Q: What surface of the target does the binder cover?

A: It covers an exposed loop, the neighbouring strands and one face of a helix on an apolipoprotein D and lipocalin family protein from Pontibaca methylaminivorans. All structures and outcomes here come from computation, not measurement.

Q: The target's sequence is: MRRLLLLALVALAGCSAPFASRGYRDTGAPIGATSRFDAARFAGTYRVVAEFAPDNTRALRRTLRFEQGDGGLVMRDGLRTVPLAVVGPGRLRPAGAGTEQDIWVLWGDADDRTAVLGTPSGAFGMIIERGNGAADRMQAAREILEWYGYDLAHLVWLE

The starting design, a 68-residue minibinder, is: SPPPTAEELKEAIKEEIEQIKNLRALREMAKKAKGEKARRQKELLDPDQIDNNIEYLRELIAAYAKAQ

Folding the sequences together gives this model.
């Protein structure tokens, strides 16, 4: 019984890896970043309240901090410090090797308390919050992700 | 940080043109949607999204001309 469960978990993990490597969105769907983005206004500390992750992943609570930098932002994610150039309205490009994905701010509420981050490849997506996490803003964030082709079945809530 | 090169600006212009085409397709899809989903999409869409991206494209073109 336990050995069969362990083999089943390993097999499911193997199958899940191909899904994670293909990303979390339909890349044939259109996707757009918000043009209401302003780096100075966006700067601040946010909780990650939801993010796309492989099946059965237990995501840990964390924060993202965005600071204004020369020509853009600097993002701090735990021990990572990532300079971000603004390459278009709501579109941020990490400095460094060319394999990192751009970060698009897909949506933010009028007061920049709730934001939705994603990328055209669908390699990641998340909902970040620096306010009270009101249910209407959480619902809007889910609708934005779904409209842009993300598969909400893979969205993991971190609270 | 150093200013972008003419080649970098040329690539940025190509990317912005593709983004504007994509945003227009998104707007047209939203116009054709029906029911409560359509109302929510219109409520949540950024009404200035296309115009602001066109303005960004104009800035890129001006910068490219100066870098030539």
């Amino acid at each position: 019984m336990r050995r069969l469960l362990l083999l089943a978990l390993v097999a499911l993990a193997g199958c899940s890896a191909p899904f994670a490597s293909r990303g979390y969105r339909d890349t044939g769907a259109p996707i757009g970043a918000t043009s209401r983005f302003d780096a100075a206004r966006f700067a601040g500390t946010y909780r990650v309240v939801a993010e796309f992750a492989p099946d059965n992943t237990r995501a840990l609570r964390r924060t993202l901090r965005f600071e204004q930098g020369d020509g853009g932002l600097v993002m701090r994610d735990g021990l990572r410090t990532v300079p971000l150039a603004v390459v278009g309205p709501g579109r941020l490009r990490p400095a460094g090797a060319g394999t990192e994905q751009d970060i698009w701010v897909l949506w933010g509420d009028a007061d920049d308390r709730t934001a939705v981050l994603g990328t055209p490849s669908g390699a990641f997506g998340m909902i970040i919050e620096r306010g009270n996490g009101a249910a209407d803003r959480m619902q809007a964030a889910r609708e934005i992700l779904e409209w842009y082709g993300y598969d909400l079945a893979h969205l993991v809530w971190l609270e | 940080s150093p200013p972008p090169t003419a080649e970098e600006l040329k690539e940025a212009i190509k990317e912005e043109i593709e983004q504007i085409k994509n945003l227009r397709a998104l707007r047209e899809m939203a116009k054709k949607a029906k029911g409560e989903k359509a109302r929510r999409q219109k409520e949540l869409l950024d009404p200035d999204q296309i115009d602001n991206n066109i303005e960004y494209l104009r800035e890129l073109i001006a910068a490219y001309a100066k870098a030539q």

Each round builds on the best design so far and is compared with it. What do N22F and Y56I do?

A: The pair is predicted to bind far worse. Binder Asn22 originally hydrogen-bonds to the target's Ile31 backbone, while Tyr56 rests on target Val87, Gly88 and Pro89. The variant has no reliable pose, so its contacts cannot explain the loss.

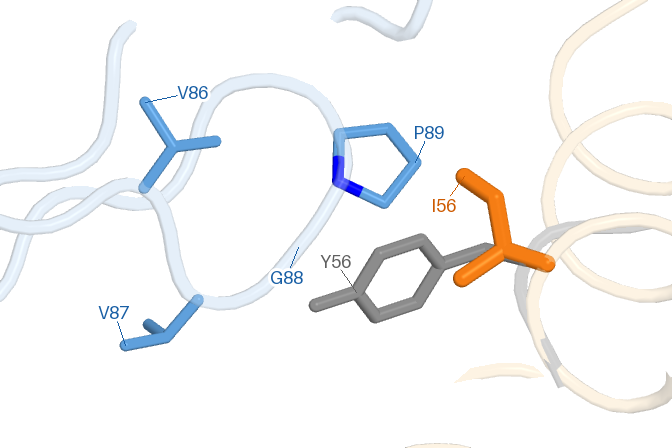
Y56I, overlaid on the earlier pose near Val87, Gly88 and Pro89, with the old side chain gray, the new one orange and target residues blue. Each close-up shows one of several predicted models, with close polar atoms joined by dashes; some don't hold up in repeat predictions, and the text doesn't count them.

Q: What about Q19T and N53V?

A: They are predicted to destabilize the complex greatly. Binder Gln19 lies against target Arg91 and Trp104, and Asn53 hydrogen-bonds to that arginine. The branched replacements only graze the target, suggesting lost reach and polar bonding.

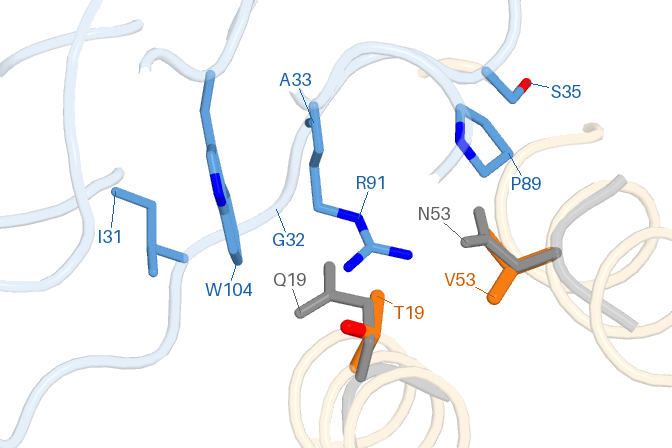
Q19T and N53V near target Pro89, Arg91 and Trp104.

Q: And R40F with N53A?

A: The predicted effect is strongly negative. Binder Phe40 sits against target Glu143, Ile144 and Trp147 but cannot replace the arginine's salt bridge to Glu143. Ala53 makes no lasting contact, so either substitution could be responsible.

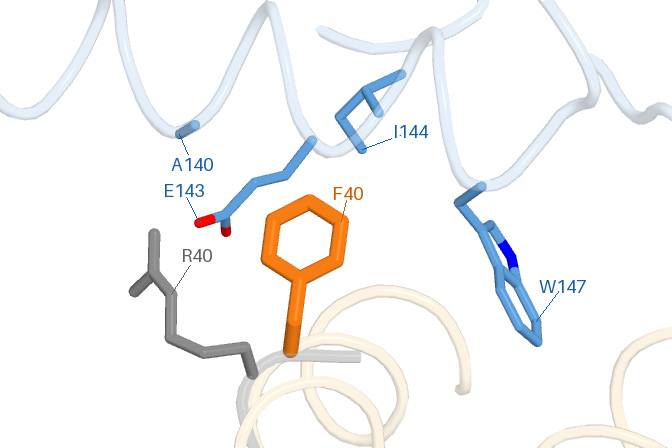
R40F near target Glu143, Ile144 and Trp147.

Q: What does D46L do alone?

A: It is expected to give a much weaker binder. Asp46, in a binder loop, hydrogen-bonds to target Ser35 and to the backbone of Ser35 and Arg36. Leucine still touches Arg36 but probably leaves those polar groups without a partner.

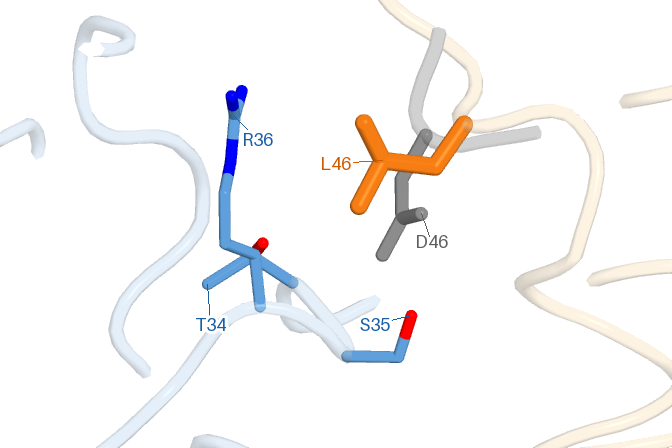
D46L beside target Thr34, Ser35 and Arg36.

Q: How do N52M and Y56S fare?

A: This variant is predicted to bind much worse. Binder Met52 touches target Ser35 and Arg36 but loses the asparagine's hydrogen bond to Ser35, and Asp46 loses its bonds to that serine too. Small Ser56 hardly reaches target Pro89, giving up the ring's broad contact.

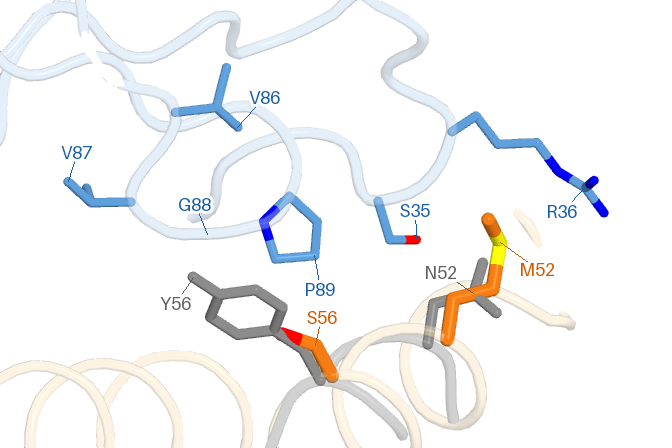
N52M and Y56S near target Ser35, Arg36 and Pro89.

Q: Next, L26A and D48E?

A: Their predicted effect is negative. Leu26, on the binder's first helix, touches target Pro30 and Tyr148, whereas alanine reaches only Pro30. Binder residue 48 merely brushes target Ser35 either way, so lost packing at 26 is the likelier cause.

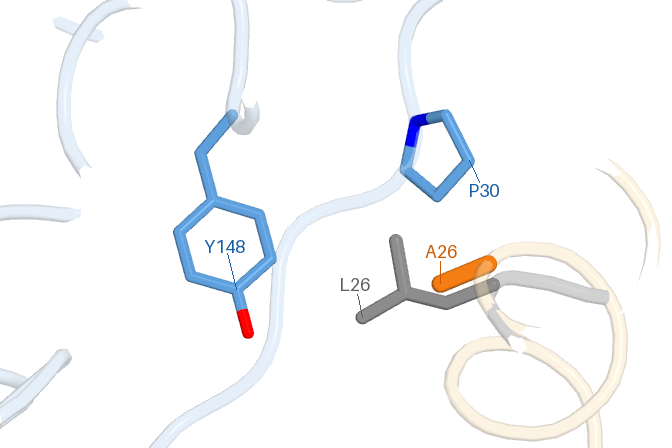
L26A beside target Pro30 and Tyr148.

Q: What happens with L26Y and L44G?

A: Together they are predicted to destabilize the complex severely, and no dependable pose emerges. Glycine removes the binder leucine that nestles among target Trp107, Ala140, Glu143 and Trp147, and may loosen its helix. Tyrosine might also crowd target Pro30.

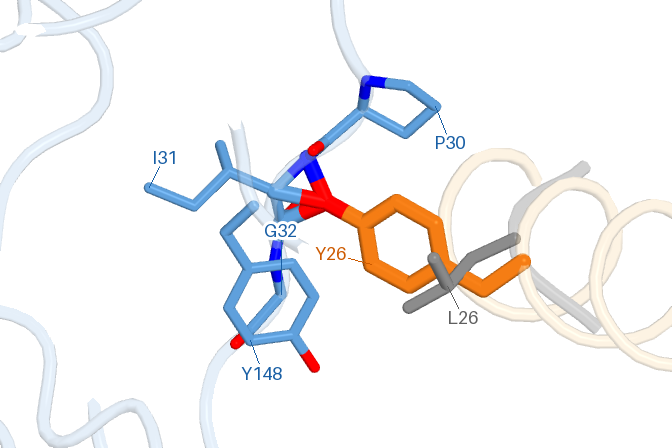
L26Y near target Pro30 and Tyr148.

Q: And D46E?

A: It is predicted to bind better. Binder Glu46 keeps the acidic group and the hydrogen bonds to target Ser35, while adding a bond and packing with target Thr34. Its extra length seems to suit this loop, although binder Asn22 and Asn53 lose their hydrogen bonds. D46E is carried forward.

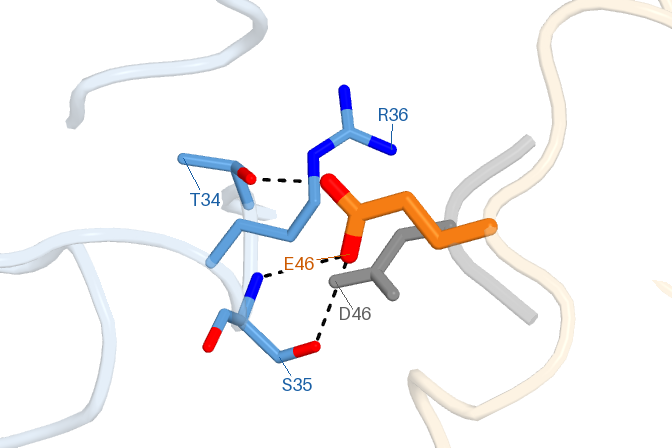
D46E beside target Thr34, Ser35 and Arg36.

Q: What do Q41I and N53Y bring?

A: Predicted binding is essentially unchanged. Binder Ile41 adds target Glu143 to the glutamine's contact with Trp147. Tyr53, where asparagine only touches target Pro89, hydrogen-bonds to target Arg91 and the backbone of Ala33 and Pro89. Why these additions bring no gain is unclear, and neither substitution is kept.

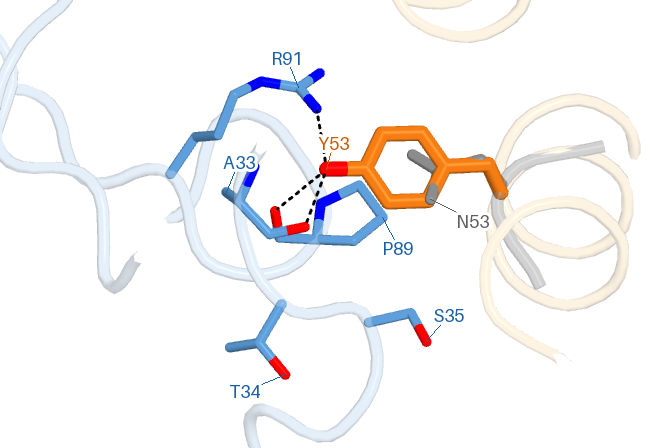
N53Y among target Ala33, Ser35, Pro89 and Arg91.

Q: How about K37Q and R40D?

A: The result is expected to be a weaker binder. Binder Gln37 gains a contact with target Trp147 that lysine lacks, but Asp40 replaces the salt bridge to target Glu143 with a nearby like charge. Repulsion is the plausible cost.

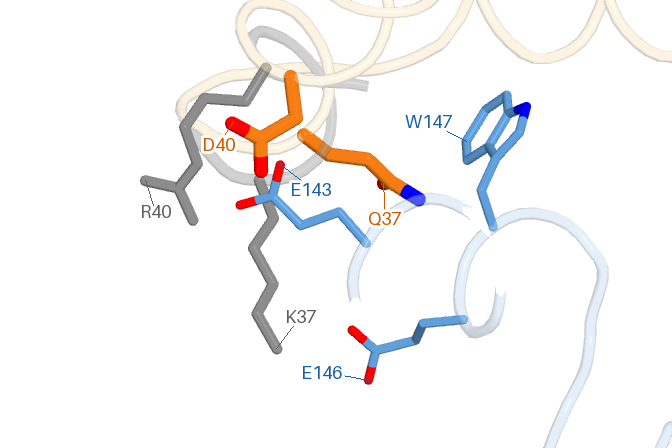
K37Q and R40D near target Glu143 and Trp147.

Q: What comes of N22Q and Y56F?

A: They are predicted to stabilize the complex. Binder Asn22 only skims the target by this stage, and the longer glutamine restores the hydrogen bond to the target's Ile31 backbone. Phe56 keeps a ring on target Gly88 and Pro89 and regains Val87. Binder Gln19 also gains bonds to the target's Ile31 and Ala33 backbone. Both substitutions stay, though their contributions cannot be separated.

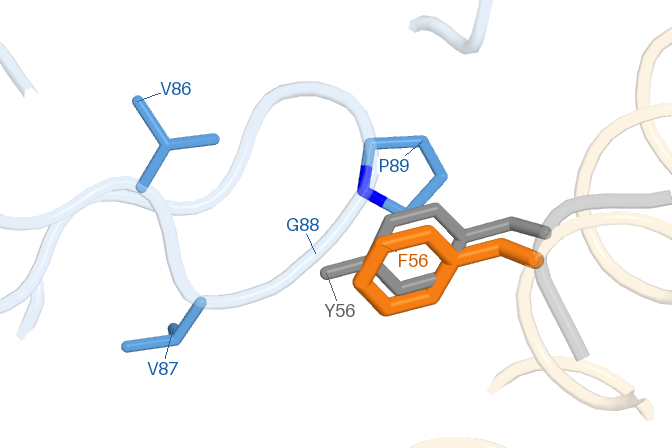
Y56F over target Val87, Gly88 and Pro89.

Q: And L44N with Q49S?

A: That design is predicted to bind worse. Binder residue 44 trades nonpolar packing on target Ala140 and Ile144 for a hydrogen bond from its own backbone to Trp107. Ser49 bonds through its backbone to target Ser35 but loses the glutamine's bond to target Ala33. Binder Glu46 also lets go of target Thr34.

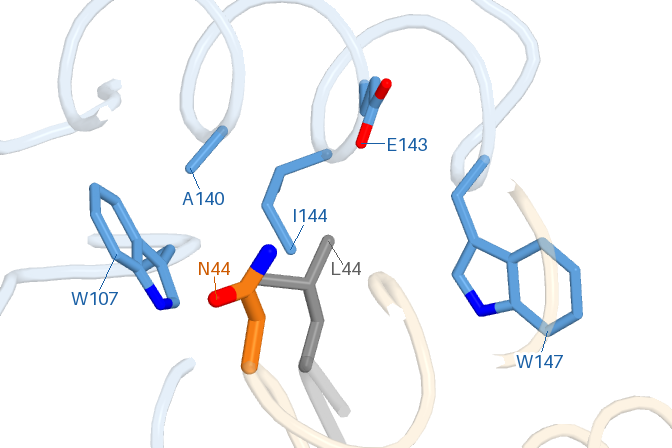
L44N near target Trp107, Ala140 and Ile144.

Q: Does N52D change anything?

A: Its predicted effect is about neutral. Both binder side chains touch and hydrogen-bond to target Ser35, so the bond appears to matter more than the charge. Asn52 stays.

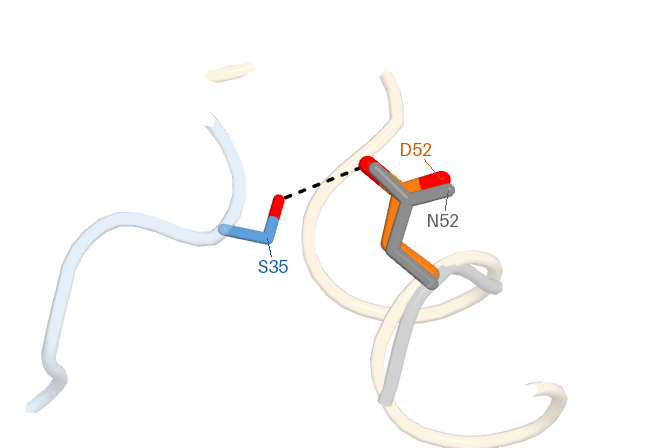
N52D beside target Ser35.

Q: What about Q22W and N53M?

A: A far weaker binder is expected, with no trustworthy pose. Tryptophan replaces the binder glutamine bonded to the target's Ile31 backbone and may be too bulky there. Asn53 has only glancing contacts to lose, but methionine could still contribute.

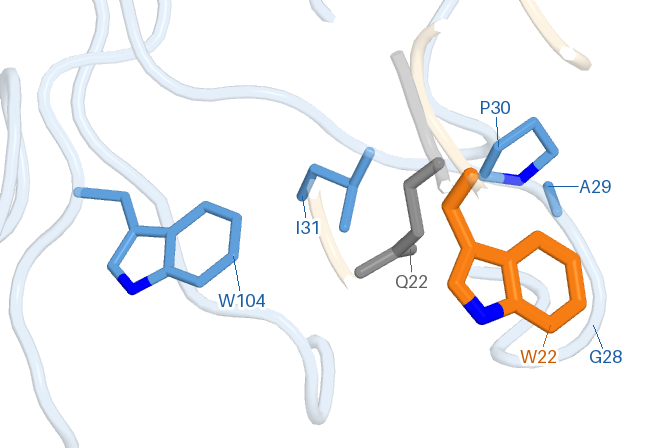
Q22W, overlaid on the earlier pose near target Pro30 and Ile31.

Q: How do L26S and Q41M turn out?

A: The predicted effect is positive. Binder Ser26 gives up the leucine's packing on target Ile31 and Tyr148, but keeps Pro30 and hydrogen-bonds to Trp147, which alanine's side chain cannot do. Binder Met41 extends the glutamine's Trp147 contact to target Glu143, and binder Lys37 also settles against the tryptophan. Either substitution may drive the gain, and both are retained.

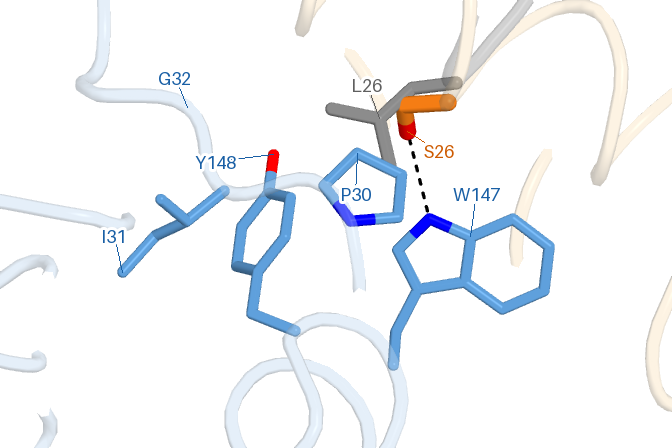
L26S near target Pro30 and Trp147.

Q: And Q22Y with L45I?

A: They are predicted to destabilize the complex substantially. Binder Tyr22 lies against target Pro30 and Ile31 but lacks the glutamine's backbone bond, and binder Gln19 loses its bond to target Ala33. Ile45 only brushes target Trp147, where leucine fits closely.

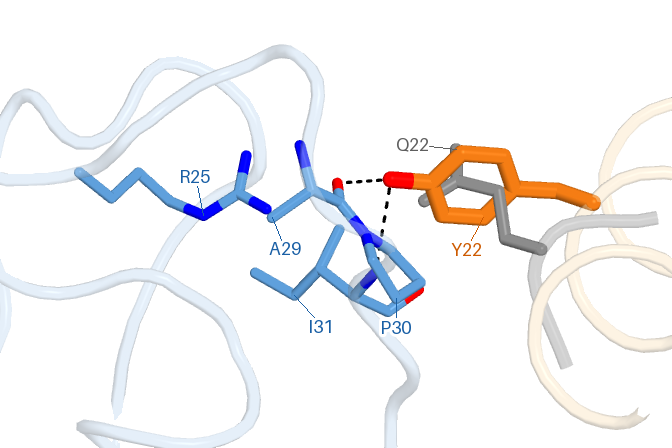
Q22Y beside target Pro30 and Ile31.

Q: Which design is best overall?

A: The one carrying N22Q, L26S, Q41M, D46E and Y56F. It has a confidently modelled interface and is predicted to bind far better than the starting design.

Its sequence is: SPPPTAEELKEAIKEEIEQIKQLRASREMAKKAKGEKARRMKELLEPDQIDNNIEFLRELIAAYAKAQ

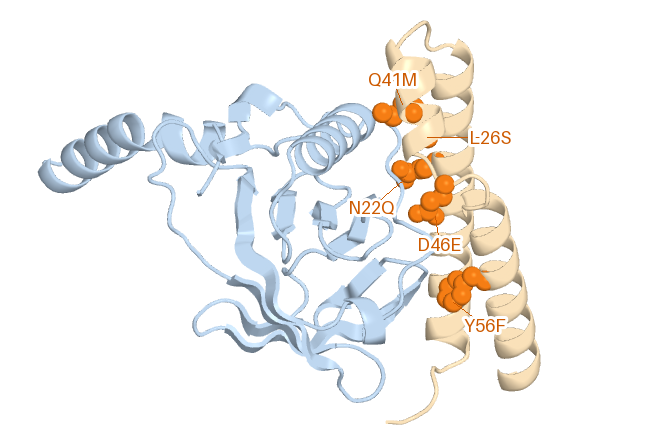
The final complex, with the target pale blue, the binder pale orange and side chains that differ from the start as orange spheres.

Q: What does this target want from a binder?

A: Along the target loop from Ile31 to Arg36, the predictions favor polar side chains long enough to make hydrogen bonds: binder Gln19, Gln22, Glu46 and Gln49, with asparagine or aspartate at 52. Position 46 gives the clearest evidence, since it is varied alone: glutamate is preferred to aspartate, and leucine is strongly disfavored.

At the target helix, they favor binder Arg40 opposite Glu143, Leu44 on Ala140 and Ile144, and Met41, Leu45 and a hydrogen-bonding Ser26 around Trp147. On the strand side, they favor a ring such as binder Phe56 over target Gly88 and Pro89. Binder Glu15 and Glu16 form salt bridges with target Arg93 and Arg91, though neither is varied.

The predictions argue against aromatic residues at binder position 22, losing the positive charge at 40, glycine or asparagine at 44, and removing the ring at 56. Valine, alanine and methionine at 53 also appear only in poorer designs. These warnings come from paired substitutions, so each is an inference.